# Shaping a minibinder for a PqqD family protein

The surface this binder covered is mostly a stretch of β-strands, with exposed hydrophobic side chains on one face and a hollow where a strand meets neighbouring helices. It belongs to a PqqD family protein from Paracoccaceae, possibly a single domain of it. Every structure and outcome here was computed, and nothing was measured.

Target sequence: MMRAIVTCEFRGGIMQASIDRNAIYRASVSAIESRLGDETVLLHVVSGTYFGLDLVGSLIWSRMKIGETLGDVCVSVRDHFPSAPPGLETDVAAFMEQLIAQDLIEEIT

Starting binder, 68 residues: QNMMKGVSPDDPENREAAKQAFYIFLYFIQEENGLSSLEEALEKLRELLREKGASDEESDRRISRVLQ

Predicted complex (target, then binder):
Amino acid sequence: MMRAIVTCEFRGGIMQASIDRNAIYRASVSAIESRLGDETVLLHVVSGTYFGLDLVGSLIWSRMKIGETLGDVCVSVRDHFPSAPPGLETDVAAFMEQLIAQDLIEEIT
Amino acid sequence: QNMMKGVSPDDPENREAAKQAFYIFLYFIQEENGLSSLEEALEKLRELLREKGASDEESDRRISRVLQ
């Protein structure tokens, strides 16, 4: 009855922040963007939280409006910044996990 | 933590920063849409919130809260 599964469920919200490399992610219906040049500010309409994105974050966000996998996003970022150092893909993954954790993007399948 | 920073008006430690973020958000809306005034940007924000399912009453509460 009181199984380890129940304990894992309590941590399930934390695991929801983990990116699934095979999933397509798209901007949440709860996010409103405003943009000027390379800068983006997002508003999450439920939490009322504002998020300021830097240049790379703004580029990543722009891909979420259509829907992309982590791999597709990494290709797009590398194309835009071909001289970016090794570890770009790790940084993109970490950023997208933050977007997931804040309910700014969501898996569509 | 270079790509995104979040601030909530509900967090007392971030109230002033959230107010600044709100005005930056409005400024971006104003410039993005070629609007003449902050008042027009505010109306555009209400339209965007309506598209997301917010009532005008909820939107006005959000705006009032951040400005308090």
């Amino acid at each position: 009855m009181m199984r380890a599964i129940v304990t894992c469920e309590f941590r399930g919200g934390i695991m929801q922040a983990s990116i699934d490399r095979n999933a397509i992610y798209r901007a949440s219906v709860s996010a409103i963007e405003s943009r000027l040049g390379d800068e983006t500010v997002l508003l999450h309409v439920v939490s009322g939280t504002y998020f300021g994105l830097d240049l790379v974050g703004s580029l990543i966000w722009s891909r979420m409006k259509i829907g992309e996998t982590l791999g597709d996003v990494c290709v797009s970022v590398r194309d835009h910044f071909p001289s970016a150092p090794p570890g770009l893909e790790t940084d993109v993954a970490a950023f997208m996990e933050q977007l997931i954790a804040q309910d700014l993007i969501e898996e569509i399948t | 933590q270079n790509m995104m920073k979040g601030v909530s008006p509900d967090d007392p430690e971030n109230r002033e920063a959230a107010k600044q973020a709100f005005y930056i958000f409005l400024y971006f809306i104003q410039e993005e849409n070629g609007l003449s005034s902050l008042e027009e940007a505010l109306e555009k924000l209400r339209e965007l919130l309506r598209e997301k399912g917010a009532s005008d009453e909820e939107s006005d509460r959000r705006i009032s809260r951040v400005l308090q």

In the starting model, binder M3, K5 and V7 made backbone hydrogen bonds to target D54, G52 and Y50, pairing like a β-strand. The binder's first helix lay across the target's strands, and its other helices reached target I32 and V45. Each mutant was made from the best design so far and compared with it.

## F28R and E32W

With F28R and E32W, predicted affinity fell sharply. In the binder's first helix, F28 had covered target S34 through L36 and E39 through V41, while E32 hydrogen-bonded to the backbone of target R35. The mutant could not be placed reliably. Trading a broad ring for a charge may have spoiled the fit, though the bulky tryptophan could also be responsible.

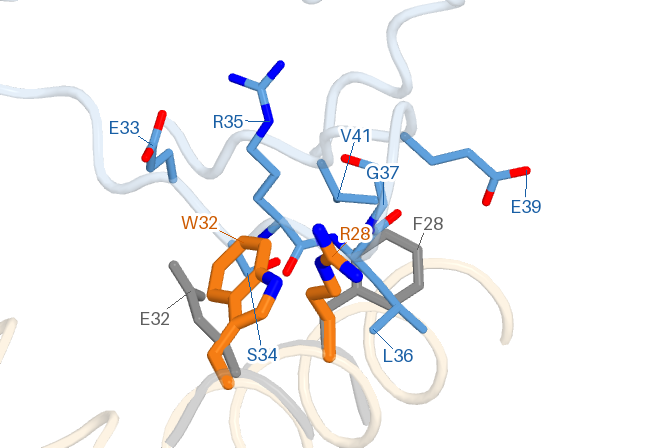
F28R and E32W near target R35, L36 and V41, with the mutant laid onto the earlier pose; old side chains are gray, new ones orange and target residues blue. Dashes in these pictures mark polar contacts in a single prediction; the text follows the consensus of the predictions, so the two can differ.

## N2K and E32V

N2K with E32V left predicted binding essentially unchanged. Binder residue 2, in the opening loop, only grazed target D54 either way. Valine at 32 gave up the hydrogen bond to target R35 but removed a negative charge beside target E33, and binder F25 gained a hydrogen bond to the backbone at target S34. These effects may have cancelled, and the starting design stayed.

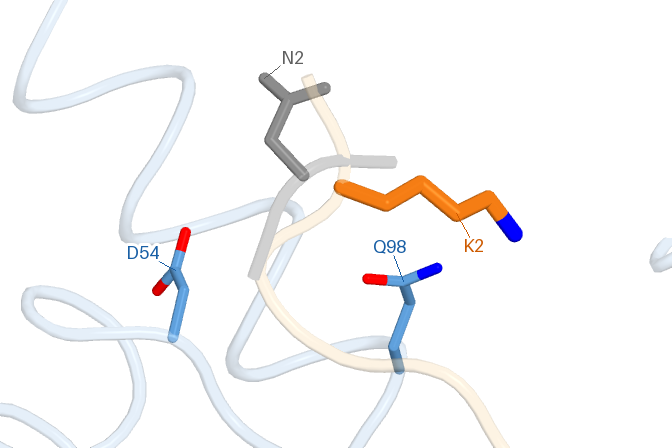
N2K beside target D54 and Q98.

## G6E

Computed binding dropped steeply with G6E alone. Binder G6 sat in the pairing strand, lightly touching target T49, Y50 and F51, and the mutant had no dependable bound structure. Glycine has no side chain and an unusually flexible backbone, so this spot probably lacks room for glutamate or needs a conformation it resists.

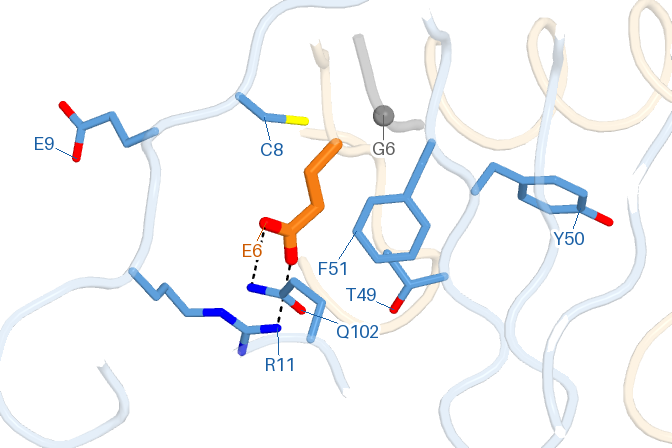
G6E near target T49, Y50 and F51.

## L48M and L49I

Predicted binding was reduced by L48M and L49I, both in the binder's second helix. Methionine kept leucine's contact with target I32. Isoleucine at 49 also kept I32, but exchanged target V45 for L43. Since both replacements are hydrophobic, shape may matter here, or isoleucine's weaker taste for helices.

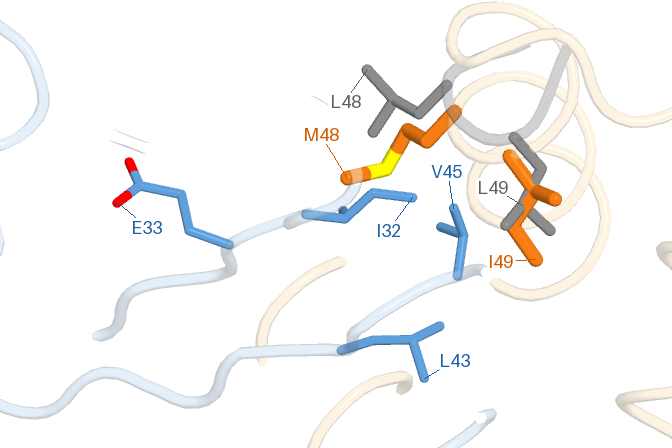
L48M and L49I against target I32, L43 and V45.

## I29V and R62N

Combining I29V with R62N lowered predicted affinity. Binder residue 29 brushed target S34 before and after. In the third helix, binder R62 had rested against target V45 and hydrogen-bonded to its backbone, whereas the shorter asparagine hardly reached it. That loss is a plausible cause, though it was not isolated.

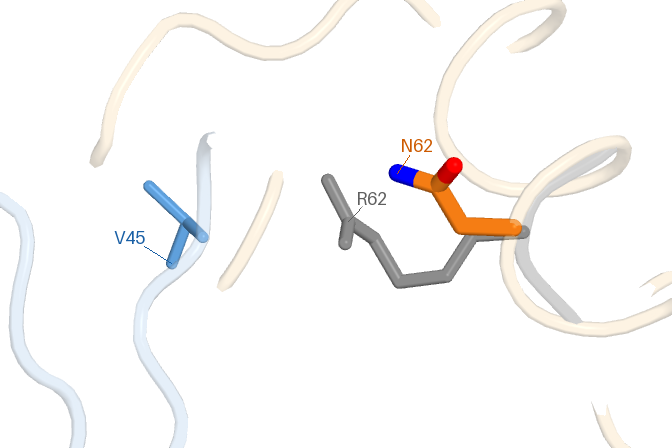
R62N near target V45, with the old binder laid onto the new pose.

## M4R and L45I

M4R and L45I sent computed binding far down. Binder M4 had filled the hollow lined by target F51, L53, F95, Q98, L99 and L104, while binder L45, in the second helix, only skimmed target L43. No reliable complex emerged. Burying a charge among those oily side chains is the likelier problem.

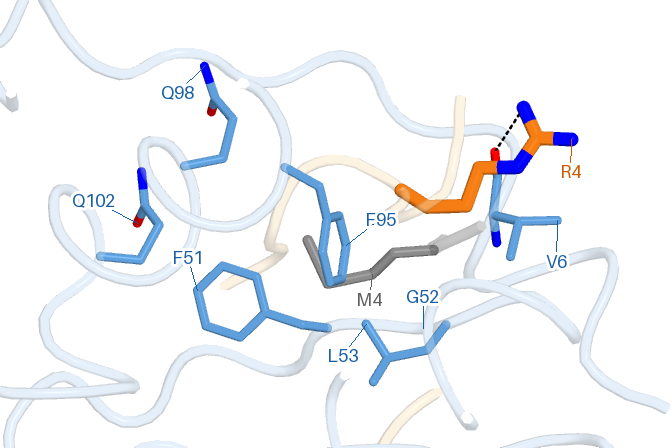
M4R among target F51, L53, F95 and Q98.

## E32D and L49V

A large fall in predicted affinity followed E32D and L49V, and the binder's position became uncertain. Both shorten a side chain: binder E32 had reached the backbone of target R35, and binder L49 had met target I32 and V45. Aspartate and valine also suit helices less well, so reach or folding could have suffered.

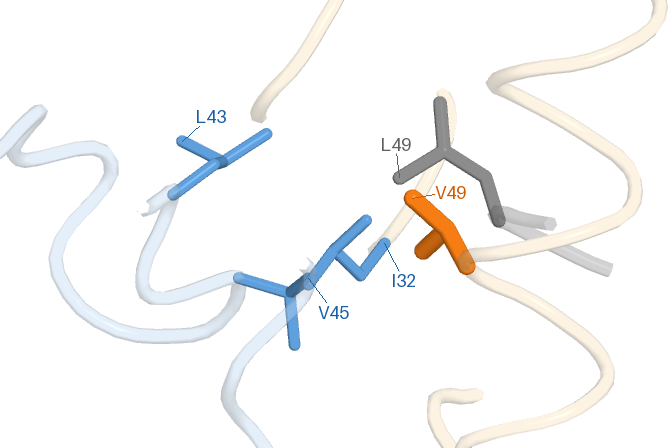
L49V near target I32, L43 and V45.

## F25L

F25L made little difference to computed binding. In the binder's first helix, leucine kept target V41, L43 and Y50 but lost I32, E33, S34 and L42. Meanwhile binder P9 settled against target Y50, binder F28 and I29 gained backbone hydrogen bonds involving target S34, and binder E32 no longer crowded target E33. These shifts may have compensated for the missing ring. The substitution was not kept.

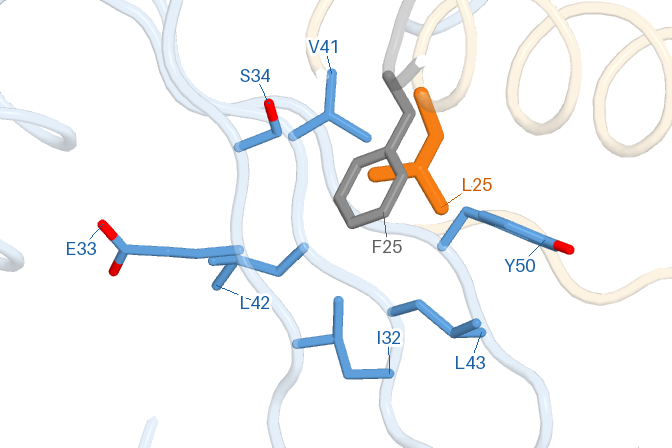
F25L over target V41, L43 and Y50.

## V7R and R62Y

Predicted binding was greatly reduced with V7R and R62Y. Binder V7 had paired with the backbone of target Y50, and binder R62 had bonded to that of target V45. The mutant found no trustworthy placement. Valine favors strands more than arginine does, and tyrosine lacks arginine's flexible reach, so either could have contributed.

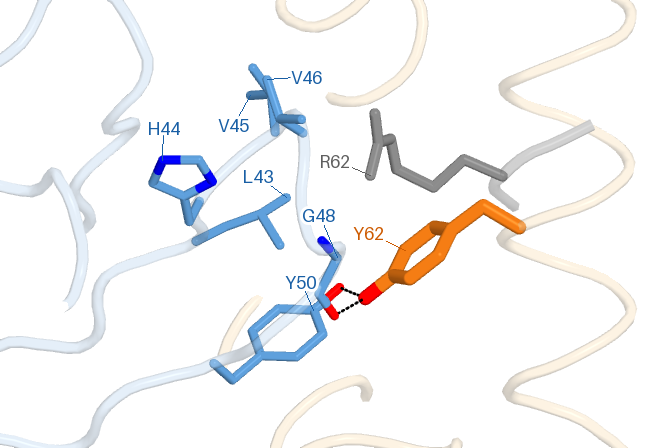
R62Y near target L43, V45 and Y50.

## A21N and K52R

Computed binding went down with A21N and K52R. In the binder's first helix, residue 21 still touched target Y50, now with a polar side chain. In the second, arginine at 52 retained the hydrogen bond to the backbone of target V29 and contact with I32 and V45, but no longer nestled against V29. Binder M3 also lost target G57. The fit may have loosened in several places.

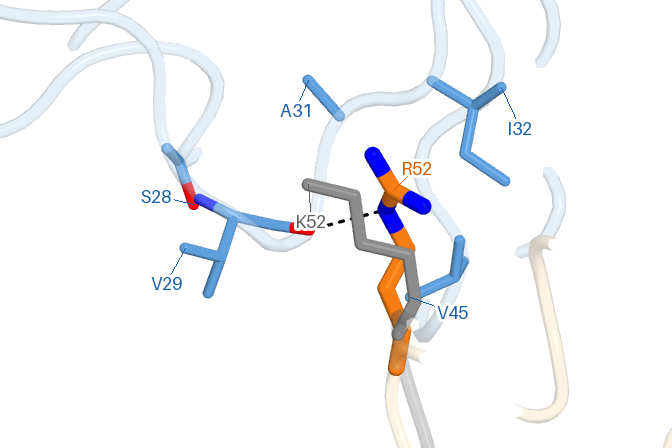
K52R beside target V29, I32 and V45.

## A18G and L48F

Predicted affinity fell with A18G and L48F. Glycine removed binder A18's faint contact with target Y50, phenylalanine at 48 still met target I32, and binder M4 lost target L104. Glycine may have weakened the first helix, or the larger ring may have nudged the binder aside.

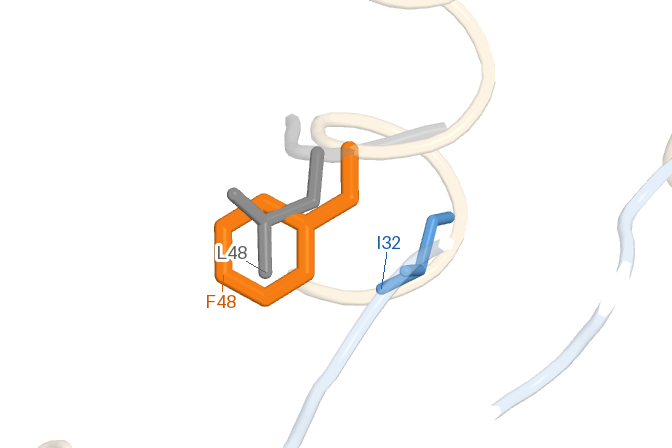
L48F against target I32.

## F22I and K52W

F22I together with K52W cut predicted affinity heavily. Binder F22 had leaned on target Y50, and binder K52 had lain along target V29, I32 and V45. The mutant's binding mode was unresolved. Isoleucine cannot make ring-to-ring contact, and tryptophan is a poor mimic of a slender chain with a hydrogen-bonding tip, so both are suspects.

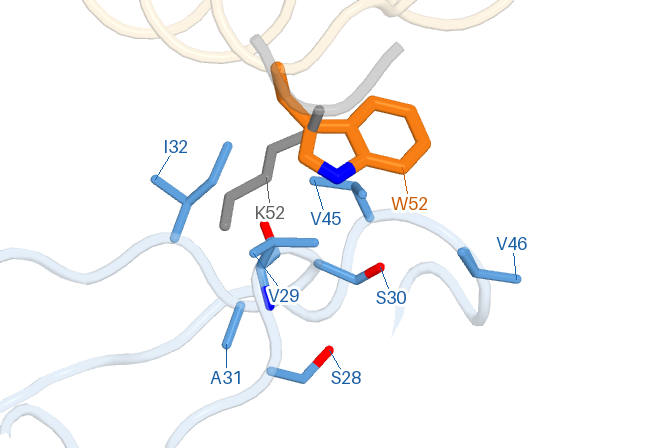
K52W near target V29, I32 and V45.

## I24K

Predicted affinity rose with I24K. In the binder's first helix, isoleucine had only grazed target V41. Lysine lay against V41 and formed a salt bridge with target E39. It probably suits this edge of the interface because its carbon chain can cover the valine while its charged tip meets the acid. This became the best design so far.

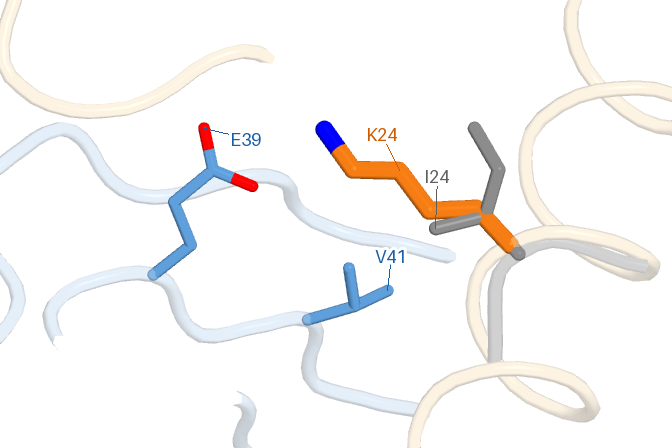
I24K with target E39 and V41.

## M4L and R62P

On the I24K background, M4L and R62P reduced predicted binding. Leucine at 4 stayed in the hollow, gaining target Q102 and a backbone hydrogen bond involving Q98, but losing L53 and L104. Proline at 62 left target V45 for L43, G48 and Y50. Binder N2 and V7 gained contact with target F95 and Y50, respectively, but binder M3 lost target D54 and V56, including its backbone pairing. The branched leucine may have unsettled the strand, or proline may have bent the third helix.

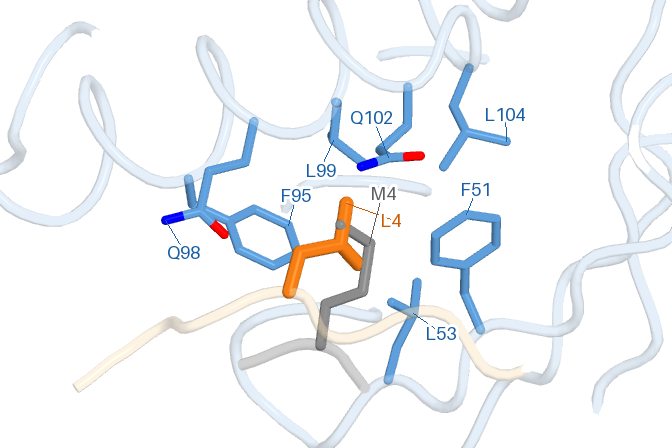
M4L among target F51, L53, F95, Q98 and L99.

## N14A

N14A caused a steep drop in computed binding, leaving no credible bound arrangement. Binder N14 lay in a loop without lasting target contact, so the interface does not explain this. Asparagine often stabilizes turns and helix starts, and it may have done so here.

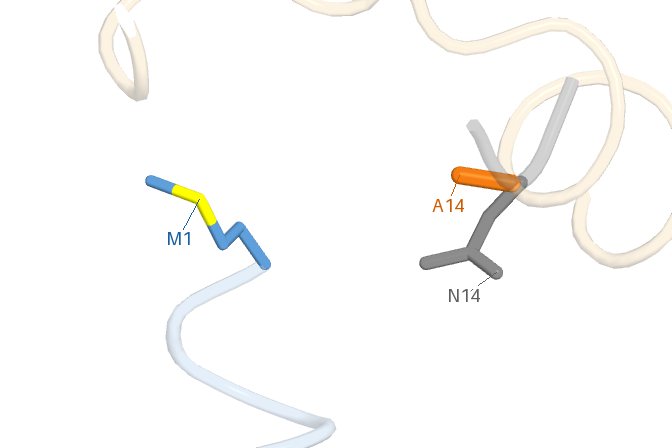
N14A near target M1, with the mutant laid onto the earlier pose.

## K24E and F28T

With K24E and F28T, predicted affinity fell a long way, and the binder could not be positioned with confidence. Glutamate at 24 would face target E39 with a like charge in place of the salt bridge. Threonine at 28 would cover much less of the patch around target L36 and V41. Either could account for the result.

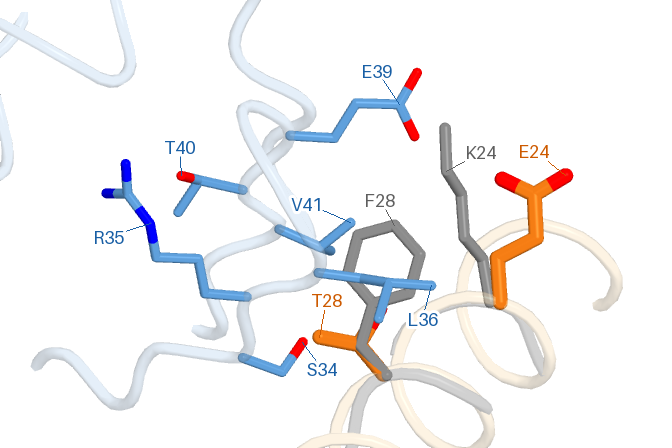
K24E and F28T near target L36, E39 and V41, with the mutant laid onto the earlier pose.

## L38P and A54V

Predicted binding was improved by L38P and A54V. Binder residue 38, in the second helix, had no persistent target contact before or after. Valine at 54, in a loop, gained just a glancing touch on target V45. The contacts explain little, and an effect on the binder's own shape is possible. Both substitutions joined I24K in the best design so far.

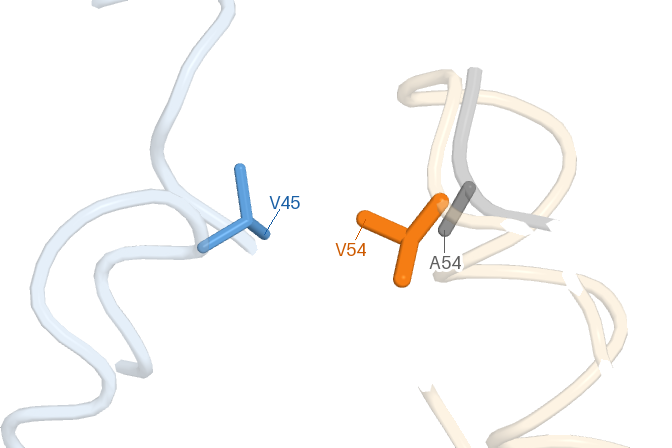
A54V near target V45.

## Q20K

Computed binding held about level with Q20K. Neither side chain at this position in the binder's first helix stayed in contact with the target, which fits the neutral result. It was not carried forward.

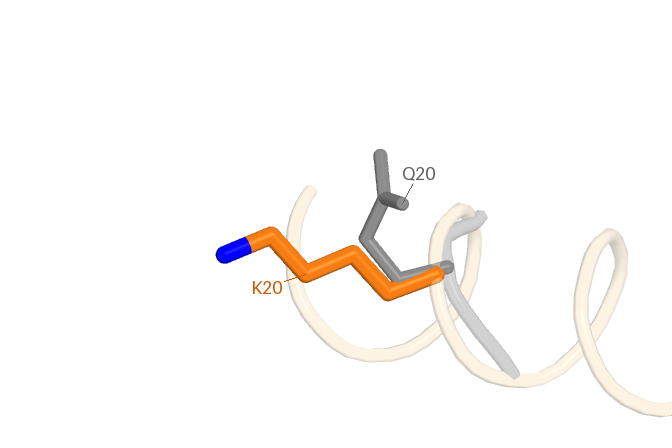
Q20K, with no target residue close enough to be drawn.

## The resulting design

The best design overall carried I24K, L38P and A54V. Its predicted binding was far better than the starting design's, and its interface was modelled with confidence.

Final binder: QNMMKGVSPDDPENREAAKQAFYKFLYFIQEENGLSSPEEALEKLRELLREKGVSDEESDRRISRVLQ

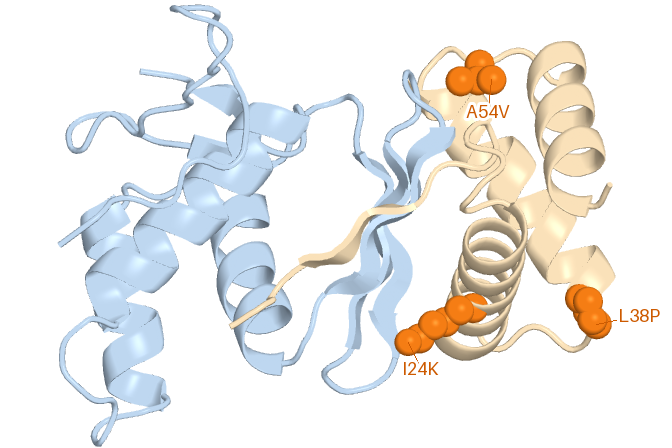
The whole final complex, with the target pale blue, the binder pale orange and side chains that differ from the start as orange spheres.

## What this target wants

The predictions favor a binder strand paired with target Y50, G52 and D54, with glycine at binder position 6 and methionine at 4 filling the hollow around target F51 and F95. Along the first helix, they favor hydrophobic cover for target L36, V41, L43 and Y50: rings at binder 22 and 28, phenylalanine or leucine at 25, and lysine at 24 to meet target E39. Around target V29, I32 and V45, the favored set was binder L48, L49, K52 and R62, combining leucine contacts with long side chains that reach the target's backbone. Binder P38 and V54 helped as a pair.

The clearest things to avoid are glutamate at binder 6 and alanine at 14, each very costly to predicted binding on its own. A charge at binder 4, an acid at 24, loss of the ring at 28 and bulky aromatics at 52 or 62 also look unfavorable, though each was tested only alongside another substitution.